A tyrosine on a helix of the target, an S-protein homolog from Cucurbitaceae, forms a ridge against which the second and third helices of a 91-residue minibinder come together. The effects of substitutions on binding are assessed by computation, and all structures and outcomes here are predictions rather than measurements.

Target sequence: MVKAVNLAIKELNLGSYRQWPGSHWQVTIRNYLKGSANLTVHCKSKDDDLGEHVIEFRGRYEWKFKENFWQTTLFWCNFKSMYGHASGEVFWPEKSDWLAYRCDFSNCIWVARGDQGIYLAHVPQRTFELKYRWQK

Starting binder sequence: VLSLAQQLLQLLKELLEDQEDFQEILKEFQENYNFPAGGGNGGRTKERQRMYQQYEKKHPKAAKSKKSAKAAKKAAKKLAKALLKRLAAAQ

Here is the predicted structure of the unmutated complex.
Amino acid sequence: MVKAVNLAIKELNLGSYRQWPGSHWQVTIRNYLKGSANLTVHCKSKDDDLGEHVIEFRGRYEWKFKENFWQTTLFWCNFKSMYGHASGEVFWPEKSDWLAYRCDFSNCIWVARGDQGIYLAHVPQRTFELKYRWQK
Amino acid sequence: VLSLAQQLLQLLKELLEDQEDFQEILKEFQENYNFPAGGGNGGRTKERQRMYQQYEKKHPKAAKSKKSAKAAKKAAKKLAKALLKRLAAAQ
Repeated sequence: MVKAVNLAIKELNLGSYRQWPGSHWQVTIRNYLKGSANLTVHCKSKDDDLGEHVIEFRGRYEWKFKENFWQTTLFWCNFKSMYGHASGEVFWPEKSDWLAYRCDFSNCIWVARGDQGIYLAHVPQRTFELKYRWQK
Repeated sequence: VLSLAQQLLQLLKELLEDQEDFQEILKEFQENYNFPAGGGNGGRTKERQRMYQQYEKKHPKAAKSKKSAKAAKKAAKKLAKALLKRLAAAQ
């Protein structure tokens, strides 16, 4: 049993394959706001401030990164529009793969749409799930 | 003042436009990640396909919800066709 687990851990270097060939991640922010309004977004992680960006209607802002096996990658964003402000995490550590599944294990697509807030695209279902509501 | 049929057509048009927006968003996703063209599993790499399948095996409610979303889209499309047919017959 222990030696079989250790062999599985050595093939976890093959699990490092999962991080290299198909484990690169992207976060994409899209603007589909009602009234063709602009979206201002400011995202950062522990180590990087990605800066403030104004996203025009049907525009996008995106960045790529590699998930570290032992470190927890976290990005959070502040959103602002004519409908108010919202904030929250757009990529976070998890054990359930709840986020990863919605992102189709590659690209987490967040969309400001309508007038209620920021939605996470559920790629397998081809639907949008409201995650962060506008606050005044 | 719009007739009931015109109001229903406008509602269906709005529902279909939401699906158009989703497809536009997904188009960029496919282009940016160079998924295998015409792949039976949405263009996923072999490793992502394995993780995707493992997740649905562990979470059968997620697979059921995906099936329900596909069924709802099919039902909406069928309703739109039926309404258009009735409007044509009324002419």

That tyrosine is Y101, and in the starting model it meets binder Y52, Y55, E56 and A62. Nearby, target F105 lies against binder helix 2, and target P124 and Q125 against helix 3. Binder helix 1 crosses the target's strands, with F22 and I25 on a largely nonpolar patch and acidic side chains paired with target R30, R58, R60 and R113. Each variant is compared with the parent, the best design up to that point.

H59S is predicted to make binding much worse. Binder H59 lies in the loop between helices 2 and 3 and only grazes target S96, yet with serine there the model finds no reliable placement for the binder. So slight a contact does not explain the result, although the histidine may help shape the loop. The starting design remains the parent.

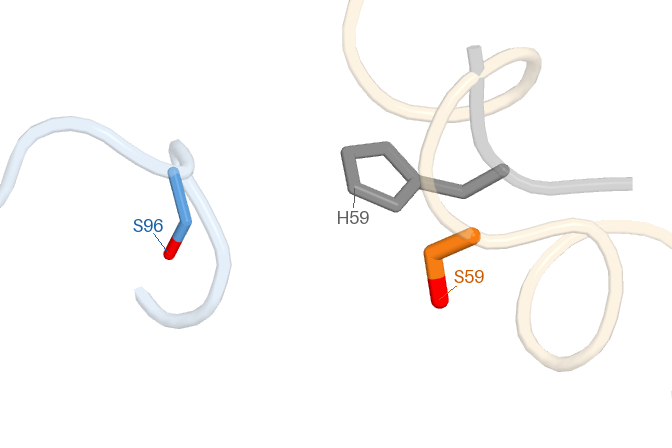
H59S near target S96, with the variant overlaid on the parent's pose, the old side chain in gray, the new one in orange and target residues in blue. The close-ups each come from a single predicted structure, whose polar contacts are dashed; the description keeps to bonds found in a majority of the models.

The binder bearing K66R/K77I is predicted to outperform the parent. In helix 3, R66 rests against target P124 and Q125 just as the lysine does, and position 77 makes no consistent target contact with either side chain. Binder F22 loses its packing on target A121, and binder Y33 its packing on target Q26. The contacts do not account for the gain, and neither substitution is tested alone. This variant becomes the parent.

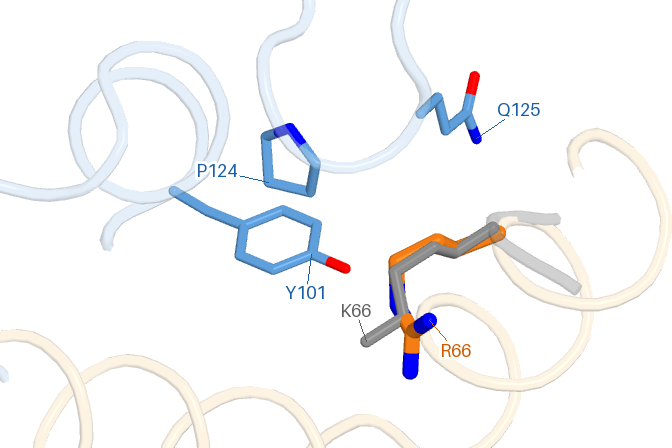
K66R beside target Y101, P124 and Q125.

Under E56Q, the interface is expected to become far weaker. Binder E56, in helix 2, packs against target Y101 and hydrogen-bonds to it, whereas the variant has no well-defined bound arrangement. Glutamine has nearly the same shape but no charge, which suggests that the carboxylate matters, either as a stronger acceptor for the tyrosine hydroxyl or as a partner for the binder's own basic residues. E56 is retained.

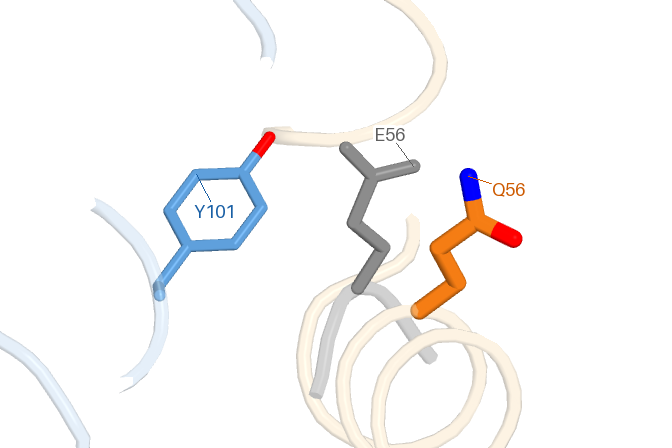
E56Q beside target Y101.

Relative to the parent, M51K/Y52Q is modelled to bind about equally well. Both positions lie in helix 2. K51 keeps the methionine's contact with target F105 but not with Y17, and Q52 touches only target Y101, where the tyrosine also reaches F105 and P124. Elsewhere, binder E47 and A69 gain packing on target P21 and Q125, respectively, while binder S65 loses a hydrogen bond to Q125. These shifts may offset one another, and the parent is unchanged.

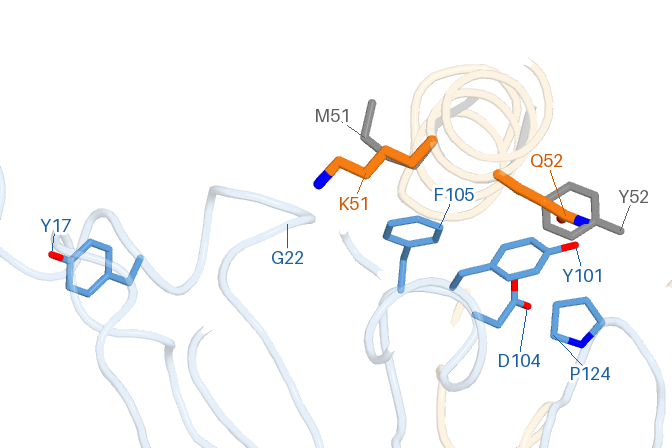
M51K/Y52Q with target residues including Y17, Y101, F105 and P124.

For R44H/A62F, the expected result is much worse binding. Binder R44, in the loop before helix 2, has no persistent target contact in this parent, while A62 in helix 3 sits directly against target Y101. The variant cannot be placed on the target with confidence. A phenyl ring may be too large for the space a methyl group fills, but the loop substitution could also contribute. Neither is kept.

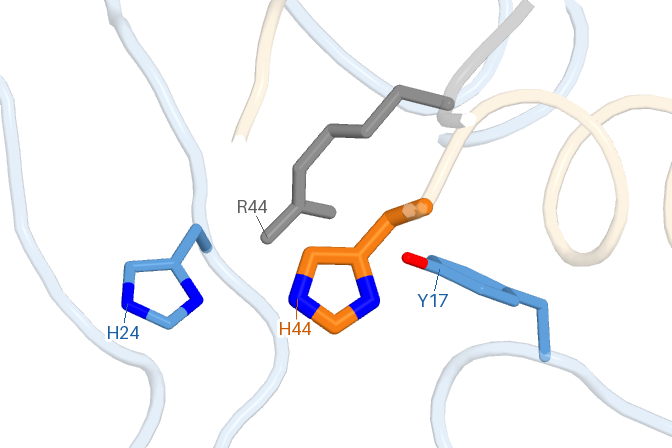
R44H near target Y17 and H24, with the variant overlaid on the parent's pose.

The binder bearing L26R/Y55N falls far short of the parent in the prediction. Binder L26, in helix 1, lightly brushes target V123 and R126, and binder Y55, in helix 2, lies across target D97, Y101 and F105. No dependable complex emerges for the variant. Asparagine cannot cover the surface that an aromatic ring does, and the new arginine would bring positive charge near target R126. Either could be responsible, and both are discarded.

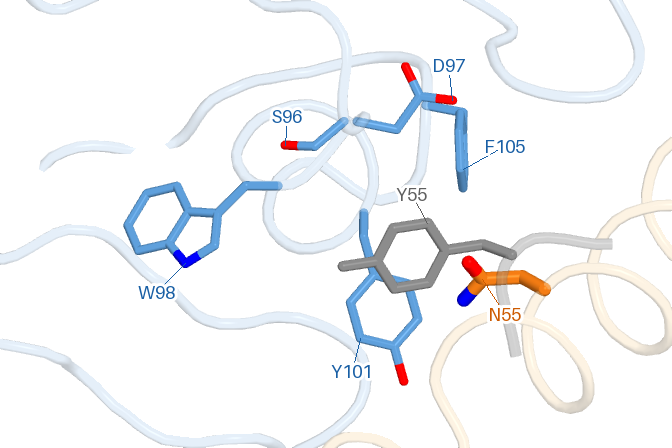
Y55N overlaid on the parent's pose, with target residues including D97, W98, Y101 and F105.

With K13L/F29R, the modelled interface becomes stronger. Both positions are in helix 1, and position 13 has no steady target contact before or after. F29 packs on target N107 and I109. R29 still reaches I109 and adds a salt bridge to target D104 and a hydrogen bond to S106, although binder Y33 no longer packs on S106. Arginine plausibly suits this border between nonpolar and polar surface, but the leucine, which favors helix formation, may share the credit. The pair is carried forward.

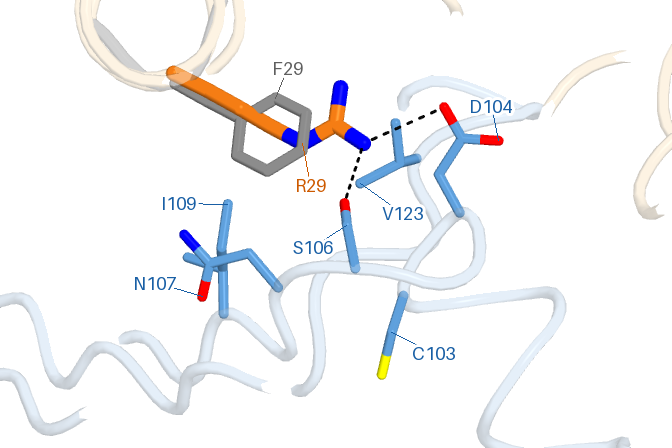
F29R with target residues including D104, S106, N107 and I109.

G40P is predicted to bind about as well as the parent. The position lies in the glycine-rich loop between binder helices 1 and 2, and neither residue engages the target consistently. Proline restricts the backbone, but stiffening this point appears to make no difference. The glycine stays.

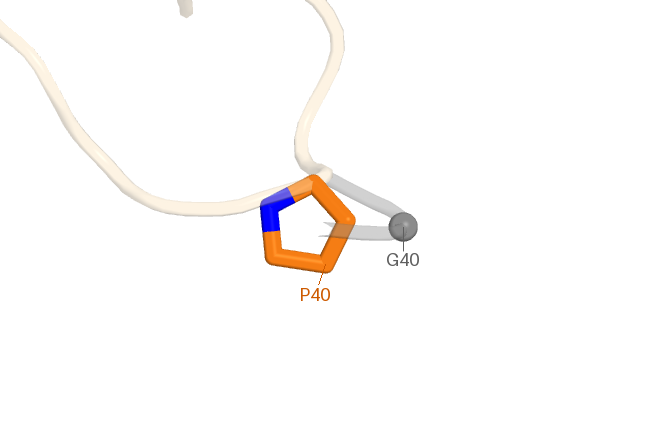
G40P, with no target residue close enough to be drawn.

R66Y is expected to weaken binding severely. Binder R66 lies against target P124 and Q125, and with tyrosine in its place the binder's position on the target is uncertain. Lysine and arginine both make this contact, so the site may need a long, flexible, positively charged side chain and accommodate a rigid ring poorly. R66 is retained.

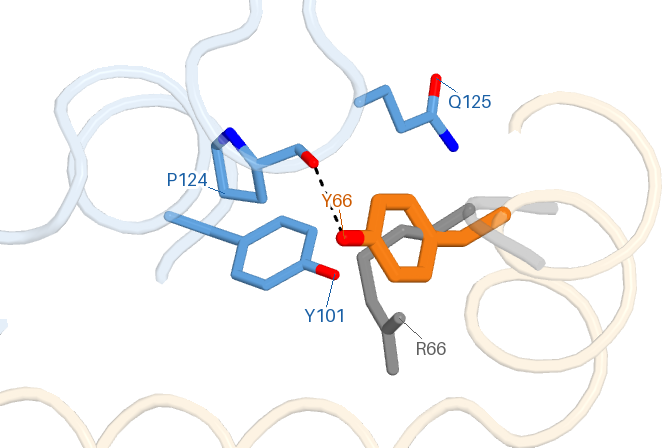
R66Y beside target Y101, P124 and Q125.

The binder bearing M51W is computed to perform like the parent. The methionine touches only target F105 in this parent, whereas tryptophan also spreads over target G15, S16, Y17 and W20. Binder D21 gains a salt bridge to target R58, binder Y33 packs on target S106, and binder K58 hydrogen-bonds to the backbone of target G15. The position evidently has room for bulk, but the wider footprint brings no predicted benefit, and M51 stays.

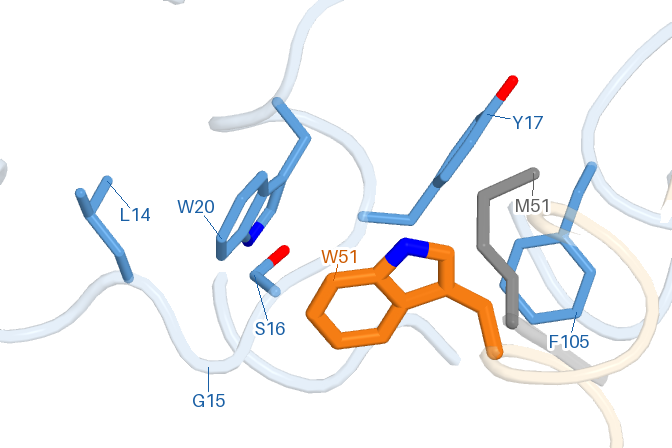
M51W with target residues including G15, S16, Y17, W20 and F105.

Under I25V/M51V, the interface is expected to weaken. Binder I25, in helix 1, sits among target Y32, I109, V111 and F128, and the shorter valine reaches only Y32 and I109. V51 keeps target F105 and adds Y17. Binder D21 trades packing on target Y32 for a salt bridge to R113, and binder E24 loses its salt bridge to target R58. Since position 51 tolerates other residues, an underfilled patch at position 25 is the likelier cause, though valine's low helix propensity could matter at both. The parent stands.

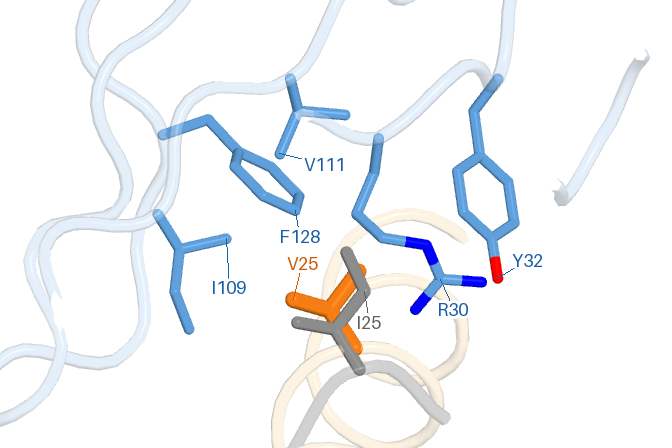
I25V with target R30, Y32, I109, V111 and F128.

Compared with the parent, E56W binds less well in the model. Tryptophan preserves both the hydrogen bond and the packing with target Y101, and binder Y52 gains both kinds of contact with target D104. However, binder A62 loses its packing on Y101, and binder R66 its packing on target Q125, suggesting that the indole nudges helix 3 away. The penalty is milder than with glutamine, but both results fit a preference for negative charge here. E56 is again retained.

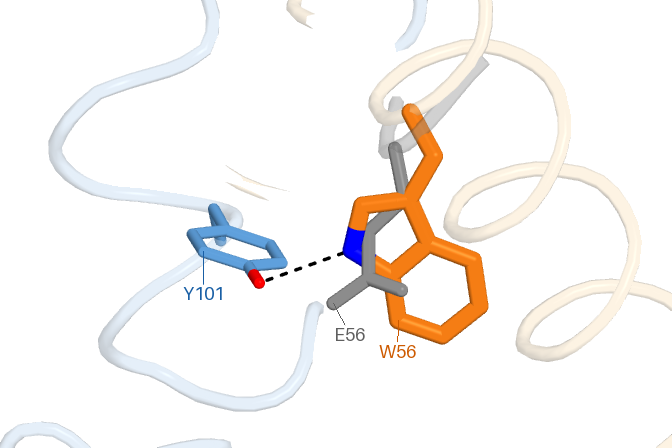
E56W beside target Y101.

For Y55L/E56Q, the prediction is much worse binding. The variant alters binder Y55, which covers target D97, Y101 and F105, together with the glutamate that hydrogen-bonds to Y101, and it yields no trustworthy pose. E56Q alone has a similarly large effect in an earlier parent, so this result says little about leucine at position 55. Neither substitution is adopted.

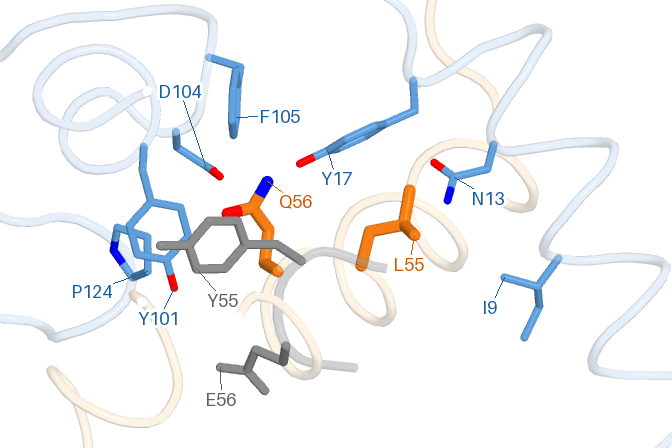
Y55L/E56Q with target residues including Y101, D104, F105 and P124.

The binder bearing M51W/Y55R is predicted to underperform the parent by a wide margin. In the parent, both residues touch target F105, and Y55 also meets target D97 and Y101, but the variant settles into no credible complex. M51W alone is neutral, which points to Y55R or to the combination. Arginine could in principle pair with D97, yet it is probably a poor replacement for a ring packed against two aromatic residues. The parent is unchanged.

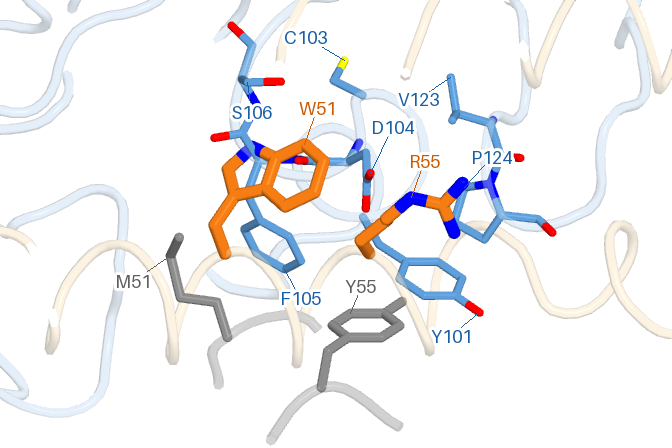
M51W/Y55R overlaid on the parent's pose, with target residues including Y101, D104, F105 and P124.

With E28Y, the computed interface is neither stronger nor weaker. Binder E28, in helix 1, forms salt bridges with target R30 and R60. Tyrosine instead packs against target R60 and E62 and hydrogen-bonds to both, while binder E24 loses its salt bridge to target R58. Packing and neutral hydrogen bonds apparently compensate for the lost ion pairs. The glutamate stays.

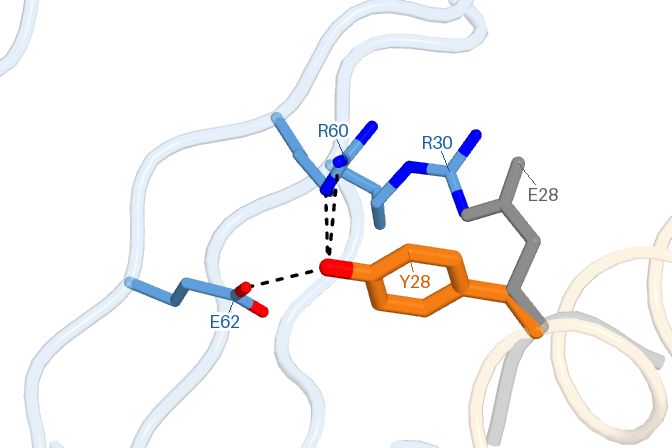
E28Y with target R30, R60 and E62.

Against the parent, L26Y/E28R is expected to bind worse. Y26 keeps the leucine's packing on target V123 and R126 and adds a hydrogen bond to the V123 backbone. R28 gives up the salt bridges to target R30 and R60 for one to E62, and presses its positive charge against R60. Binder E24 switches from target R58 to R60, binder D21 and E24 both lose target Y32, and binder E47 and M51 gain target W20. Charge repulsion is a plausible cause, but the substitutions are not separated, and neither is kept.

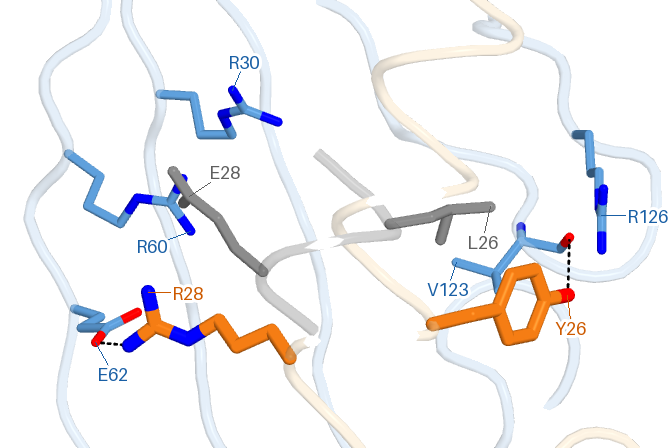
L26Y/E28R with target R30, R60, E62, V123 and R126.

K70I is predicted to improve binding. The lysine, in binder helix 3, makes no lasting target contact, whereas isoleucine packs on target Q125 and R126. Binder D21 also gains a salt bridge to target R58, binder N32 a hydrogen bond to target E62, and binder Y33 packing on target S106. Isoleucine probably covers the aliphatic parts of Q125 and R126 while removing a positive charge near the arginine. This variant becomes the parent.

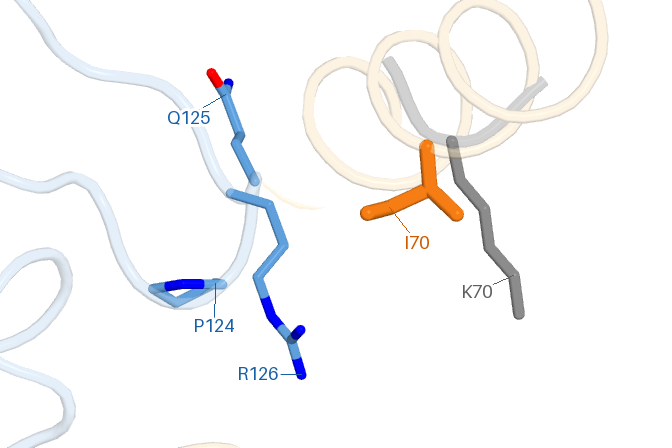
K70I beside target P124, Q125 and R126.

The binder bearing Q23N/E31P outperforms the parent in the prediction. Binder Q23, in helix 1, has no stable target contact in this parent, while the shorter N23 hydrogen-bonds to target R126. Position 31, in the loop just after that helix, stays out of steady contact. Binder Q19 gains hydrogen bonds to R126 and binder E28 packs on target R60, but binder L26 loses R126 and binder R29 loses target D104 and I109. Better hydrogen bonding around R126 may explain the gain, as may a backbone adjustment from the proline. Both substitutions are carried forward.

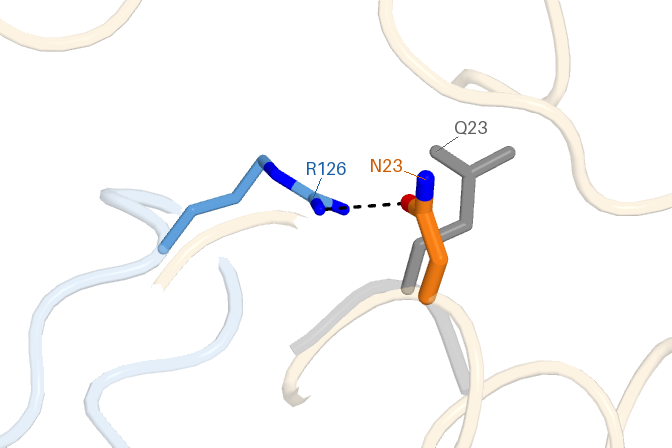
Q23N beside target R126.

The best design overall carries K13L/Q23N/F29R/E31P/K66R/K70I/K77I and is predicted to bind far better than the starting design, with a confidently modelled interface.

Final binder sequence: VLSLAQQLLQLLLELLEDQEDFNEILKERQPNYNFPAGGGNGGRTKERQRMYQQYEKKHPKAAKSRKSAIAAKKAAIKLAKALLKRLAAAQ

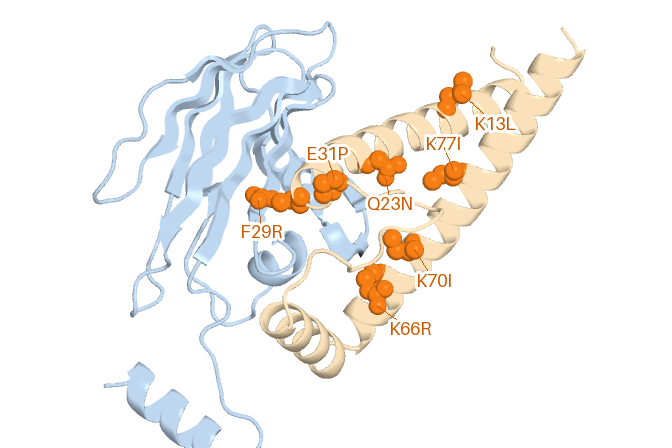
The whole final complex, with the target in pale blue, the binder in pale orange and the side chains that differ from the start as orange spheres.

Around target Y101 and F105, the predictions favor a glutamate at binder position 56 and a tyrosine at 55, although Y55 is only ever replaced alongside another residue. They also favor keeping H59 and, less certainly, a small side chain at 62. Position 51 is permissive, and added bulk there earns nothing. Along target P124, Q125 and R126, they favor a flexible basic residue at 66 and a nonpolar one such as isoleucine at 70, with the amides of binder Q19 and N23 hydrogen-bonding to R126.

On the target's strands, the favored designs keep binder F22 and I25 on the nonpolar patch around target F128 and set acidic residues against the target's arginines, with tyrosine an acceptable alternative at 28. Arginine at 29 accompanies a gain, but its contacts do not persist in the final model. The predictions argue against neutralizing position 56 or placing tyrosine at 66 and, on weaker evidence from paired substitutions, against shortening I25 or bringing positive charge up to target R60.